Minibinder variants against a bacterial DUF559 domain-containing protein

A tryptophan surrounded by arginines marks this site on a bacterial DUF559 domain-containing protein. It sits on a helix, with a loop and a stretch of strands making up the rest of the surface.

The target sequence was: MQRKWIFARKLRNEATDAEQHLWRYLRREQLAGFKFRRQYPIAGYIVDFVCLSARLVLELDGGQHLDALSYDIKRTQALESEGYRVLRFWNDDVLLRREAVLEEVLRHLPRGDEGG

The starting minibinder, 94 residues long, was: SARAERLDRLRAFLIVKANALFDERFPGRDDVDFQIVPDVEGGTLTAKFYVGKSDDPVIERTFTADEVEAIIADPSGAELQALLARLDAIRRAR

Every structure here was predicted, and every outcome reflects a computed assessment of the interface rather than a measurement. Each trial was made on the best design so far, the working design.

The first trial changed Q to S at position 35, on the binder's first strand, where the glutamine lay against target R38 and Q39. The mutation was predicted to weaken binding greatly, and the complex could no longer be modelled reliably. Serine was probably too short to cover that part of the target strand. The glutamine stayed.

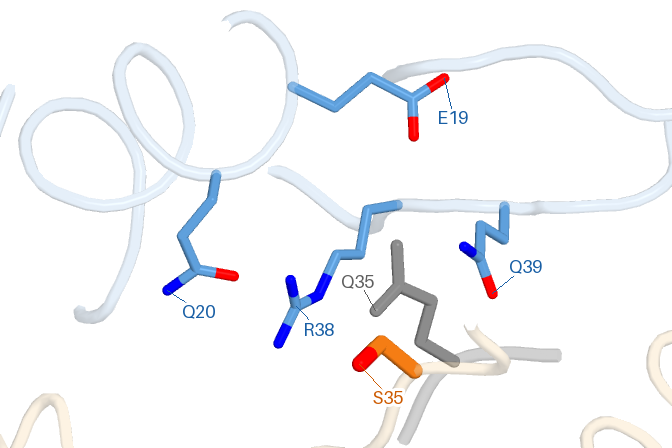
Q to S at position 35 near target R38 and Q39, with the old side chain gray, the new one orange and target residues blue. Dashes in these pictures mark polar contacts in a single prediction; a bond that most other predictions lack is treated as absent in the text.

The second trial changed A to Y at position 12, on the first helix, where the alanine only grazed target I46. This one was classed as strongly affinity-enhancing in the prediction. The tyrosine rested on target G44 and I46, and since glycine leaves its backbone exposed, the ring plausibly covered a surface that alanine could not reach. This became the working design.

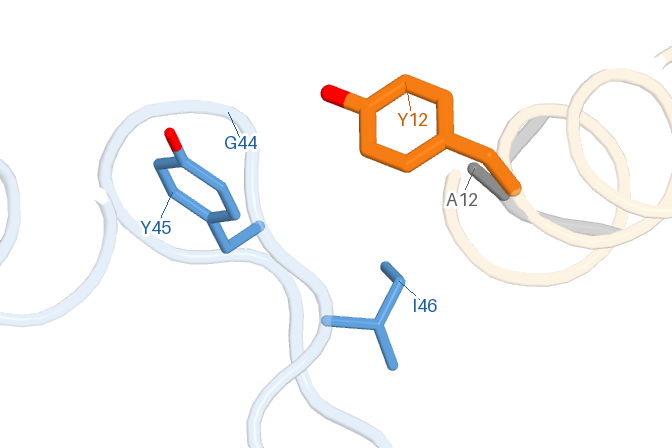
A to Y at position 12, with target G44, Y45 and I46.

Next came Y to Q at position 12, replacing the ring that lay on target G44 and I46. With glutamine in place, the target was predicted to be engaged less well. Contact with I46 survived but that with G44 did not, suggesting that a slim, flexible chain covered too little of the patch. The tyrosine was kept.

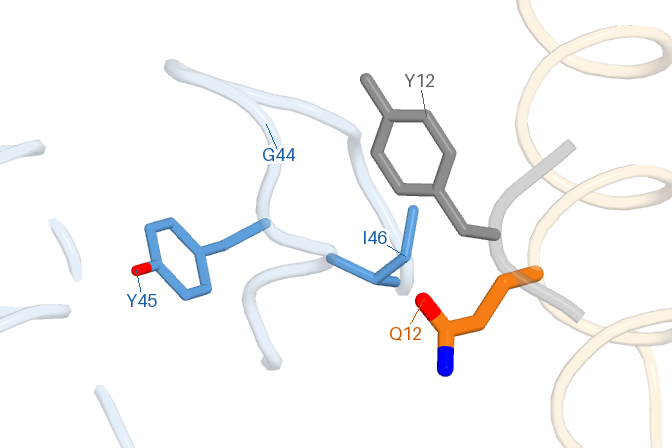
Y to Q at position 12, with target G44, Y45 and I46.

The fourth trial changed D to G at position 33, on the first strand. The aspartate lay against target W23 and R38, hydrogen bonding to the former and forming a salt bridge with the latter. Binding was expected to be far poorer with this mutation, and no dependable complex emerged. Glycine offers neither side-chain interaction and may also have loosened the strand, so the aspartate remained.

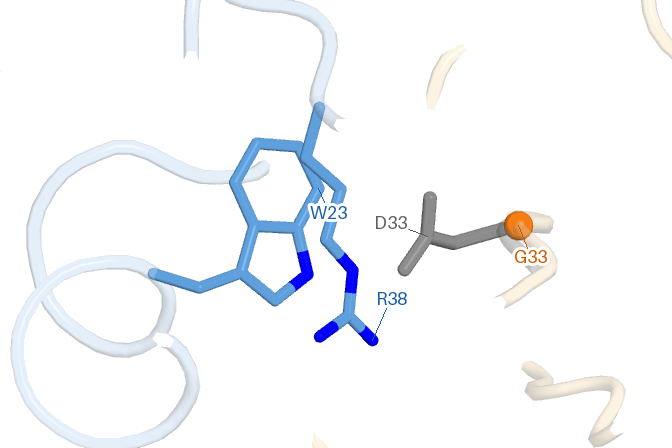
D to G at position 33, overlaid on the earlier design's pose, with target W23 and R38.

The fifth trial changed that same partner of target W23 and R38, D to Q at position 33. Relative to the working design, it weakened the modelled association and was dropped. Glutamine still hydrogen bonded to W23 but lost R38, while binder N19 lost target Y40 and P41, and binder D23 lost a hydrogen bond to Y40. The likely lesson was that the negative charge mattered beyond the bond to tryptophan.

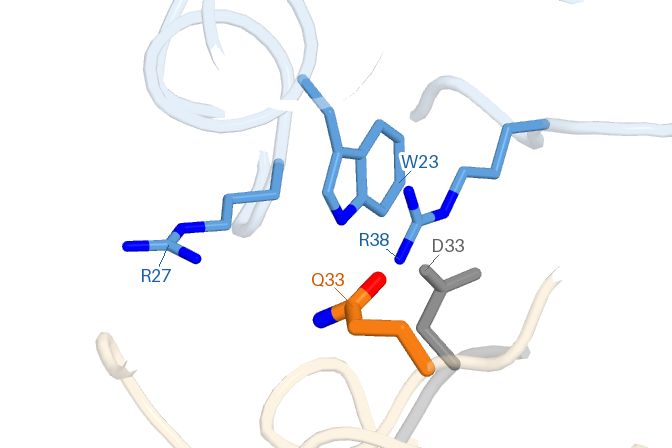
D to Q at position 33, with target W23, R27 and R38.

The sixth trial combined I to N at position 15 with D to T at position 30. The isoleucine, on the first helix, touched target Q39 and I46, and the loop aspartate just brushed target R28 and K35. The pair strengthened predicted binding, and both were carried forward.

Binder N15 now met target P41, and binder T30 met target E29. The helix contacts shifted too: binder R11 gained a hydrogen bond to target Q39, and binder Y12 reached P41 and bonded to the target's G44 backbone, although binder N19 and D23 lost contacts. Removing a negative charge near E29 may have helped, but neither mutation could be credited alone.

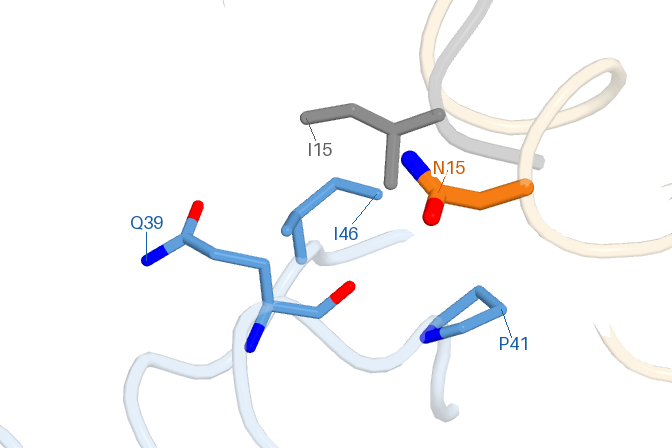
I to N at position 15, with target Q39, P41 and I46.

The seventh trial repeated D to Q at position 33 in this new background, where the aspartate still held target W23 and R38. The prediction classed it as strongly affinity-reducing, with no trustworthy placement of the binder. That again pointed to the salt bridge, and the aspartate stayed.

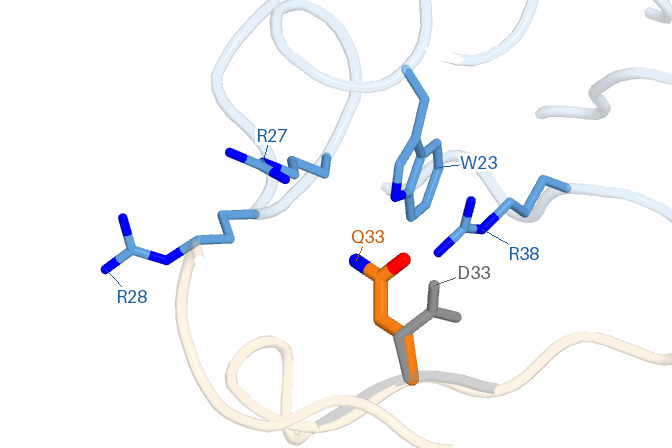
D to Q at position 33, overlaid on the earlier design's pose, with target W23, R27, R28 and R38.

The eighth trial changed N to L at position 15, where the asparagine touched target P41. With leucine there, the target was predicted to be engaged better. The new side chain spanned target P41 and I46, two nonpolar residues that probably suited it more than they did an amide. In the loop, binder T30 gained a backbone hydrogen bond to target R28 as binder R29 lost one to target K35. Leucine joined the working design.

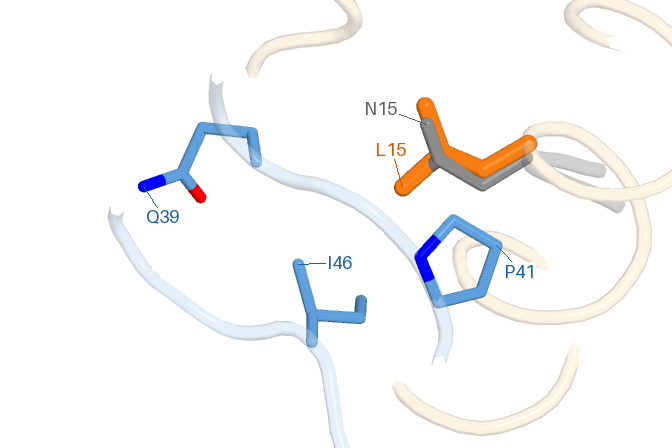
N to L at position 15, with target Q39, P41 and I46.

The ninth trial paired Y to D at position 12 with N to Q at position 19. By now the tyrosine covered target P41, G44, Y45 and I46, while the asparagine, two turns along the helix, touched target Y40. Expected binding was much poorer, and neither mutation was kept. Binder Q19 still met Y40, but binder D12 retained only I46, and binder R11 lost its contacts. New contacts with target Q39 did not compensate. Losing the ring was the likelier cause, though the pairing left that unproven.

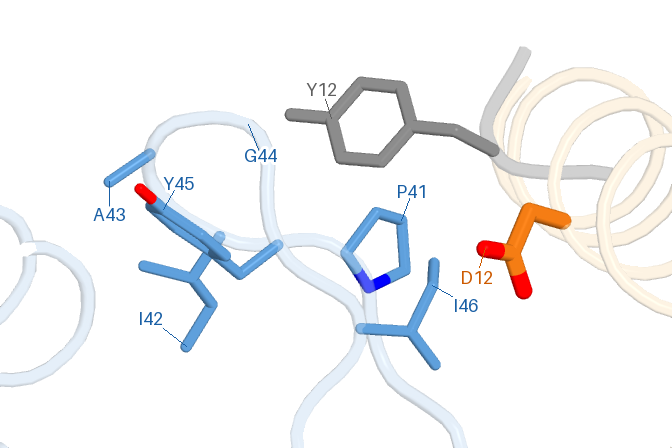
Y to D at position 12, with target P41 through I46.

The tenth trial changed L to M at position 15, where leucine bridged target P41 and I46. Compared with the working design, the computed association was weaker. Methionine kept P41 but touched target Q39 in place of I46, so leucine's shorter, branched shape seemed the better fit and was retained.

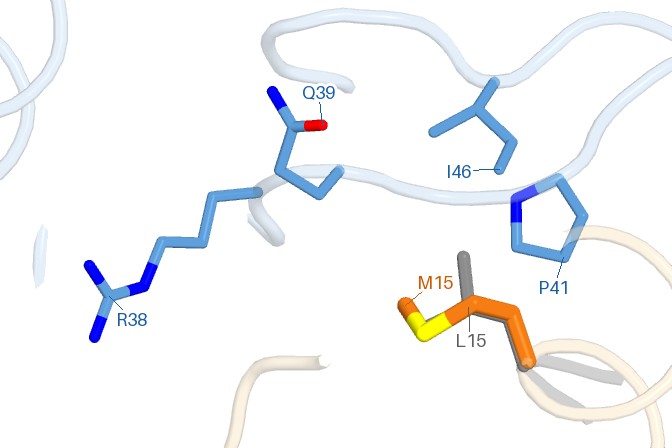
L to M at position 15, with target R38, Q39, P41 and I46.

The eleventh trial changed K to R at position 53, a loop residue that leaned on target R28 and made a backbone hydrogen bond to target R27. This left predicted binding about as it was. Both contacts persisted, as one might expect from so similar a side chain, and the working design kept its lysine.

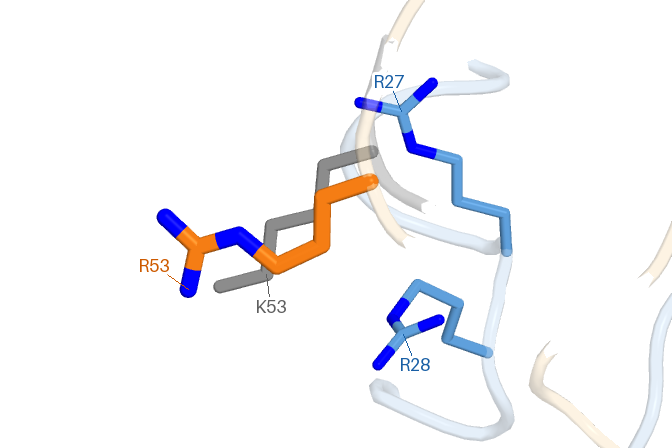
K to R at position 53, with target R27 and R28.

The twelfth trial combined Y to F at position 12 with F to V at position 34. The tyrosine covered its patch and bonded to the target's G44 backbone, whereas the phenylalanine, on the first strand, scarcely reached target R38. The pair was predicted to be strongly affinity-reducing and was discarded. Binder F12 covered the same residues without the hydrogen bond, binder V34 remained marginal, and binder T30 lost its bond to target R28. The missing hydroxyl could have been responsible, but so could a disturbance of the binder's own packing around position 34.

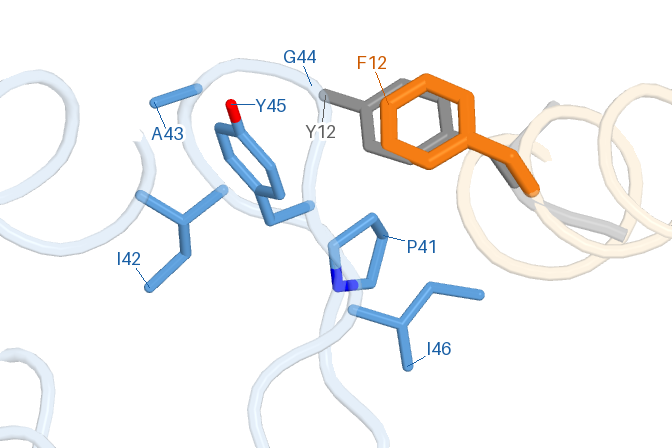
Y to F at position 12, with target P41 through I46.

The thirteenth trial changed Y to I at position 12 alone, removing the ring from target P41, G44, Y45 and I46. With isoleucine in place, modelled engagement was far worse. Only I46 remained in contact, and the bond from binder T30 to target R28 was lost. Hydrophobicity apparently could not replace the reach and hydrogen bonding of tyrosine, which stayed.

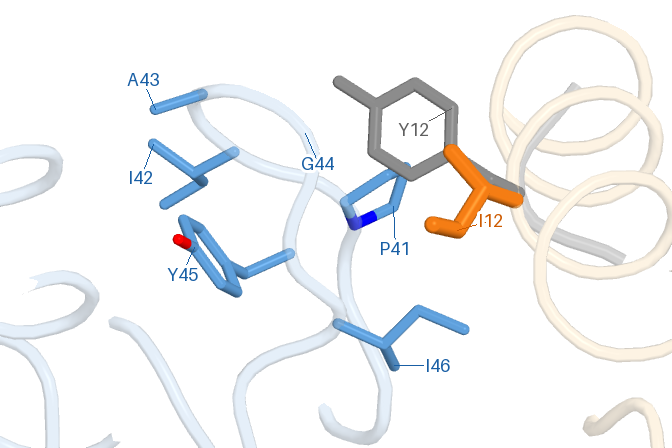
Y to I at position 12, with target P41 through I46.

The fourteenth trial changed R to Y at position 29, a loop residue in only glancing contact with target K35. Binding was expected to be comparable. The tyrosine was just as peripheral, which probably explained the indifference, although binder T30 lost its bond to target R28. The mutation was not adopted.

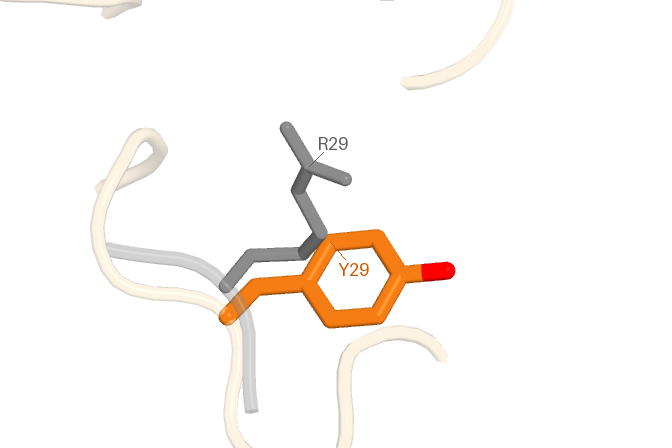
R to Y at position 29, with no target residue near enough to draw.

The fifteenth trial changed K to L at position 53, where the lysine contacted target R27 and R28. Relative to the working design, the predicted association hardly altered, and the lysine remained. Leucine lay against both arginines and kept the backbone bond to R27, suggesting that charge mattered little here. Binder T30 again lost its bond to R28 at no evident cost.

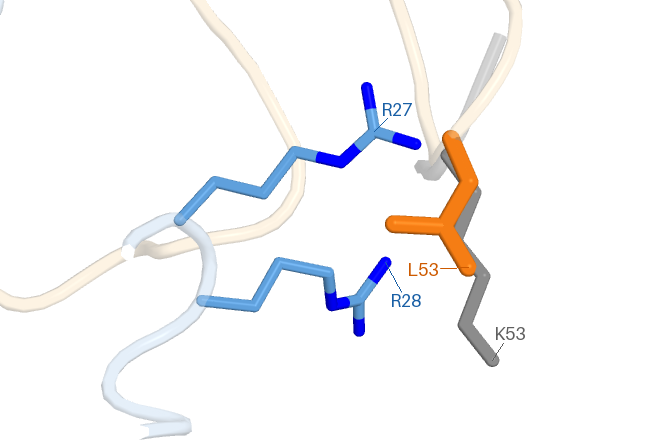
K to L at position 53, with target R27 and R28.

The sixteenth trial paired R to K at position 11 with Y to W at position 50. The arginine, on the first helix, hydrogen bonded to target Q39 and touched target I46; the tyrosine, on the second strand, only skimmed target R38. Together the mutations weakened predicted binding and were dropped. Binder K11 hardly reached Q39, and binder W50 stayed at the margin. Other binder residues picked up Q39, but binder Y12 lost its bond to target G44 and binder L15 left target P41. The shorter lysine may have let the helix shift, though its effect was not isolated.

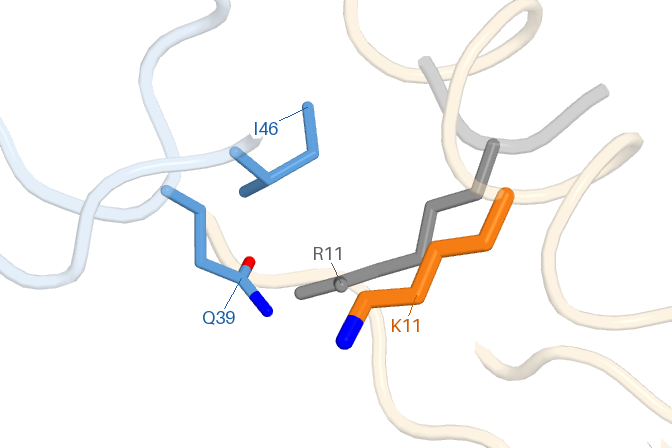
R to K at position 11, with target Q39 and I46.

The seventeenth trial changed L to P at position 15, the helix residue lying across target P41 and I46. It was classed as strongly affinity-reducing in the prediction, and no convincing bound arrangement was obtained. Proline lacks the backbone hydrogen a helix needs and probably distorted this part of the binding face. Leucine stayed.

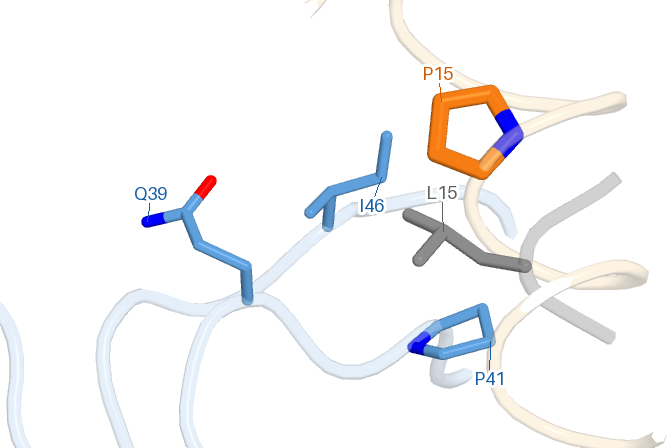
L to P at position 15, overlaid on the earlier design's pose, with target Q39, P41 and I46.

The best design overall was therefore that of the eighth trial, with a confidently modelled interface and far better predicted binding than the start. Its net mutations were A to Y at position 12, I to L at position 15 and D to T at position 30.

Its sequence was: SARAERLDRLRYFLLVKANALFDERFPGRTDVDFQIVPDVEGGTLTAKFYVGKSDDPVIERTFTADEVEAIIADPSGAELQALLARLDAIRRAR

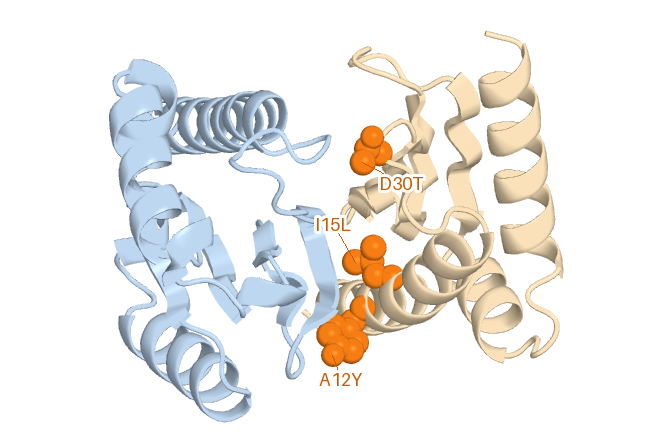
The whole final complex, with the target pale blue, the binder pale orange and side chains that differ from the start as orange spheres.

For this target, the predictions favored a binder helix covering the patch at target P41, G44, Y45 and I46. That meant tyrosine at position 12, offering both a ring and a hydrogen bond, and leucine at position 15, probably supported by arginine at position 11. Along the binder strand, they favored aspartate at position 33 to pair with target R38, and glutamine at position 35 to lie against it. Binder D23 and D55 met further target arginines but were never varied. Threonine at position 30 sat acceptably beside target E29, and binder positions 29 and 53 tolerated the substitutions tried. The things to avoid, on these predictions, were losing the tyrosine at position 12, placing methionine or proline at 15, removing the charge at 33 and shortening the side chain at 35.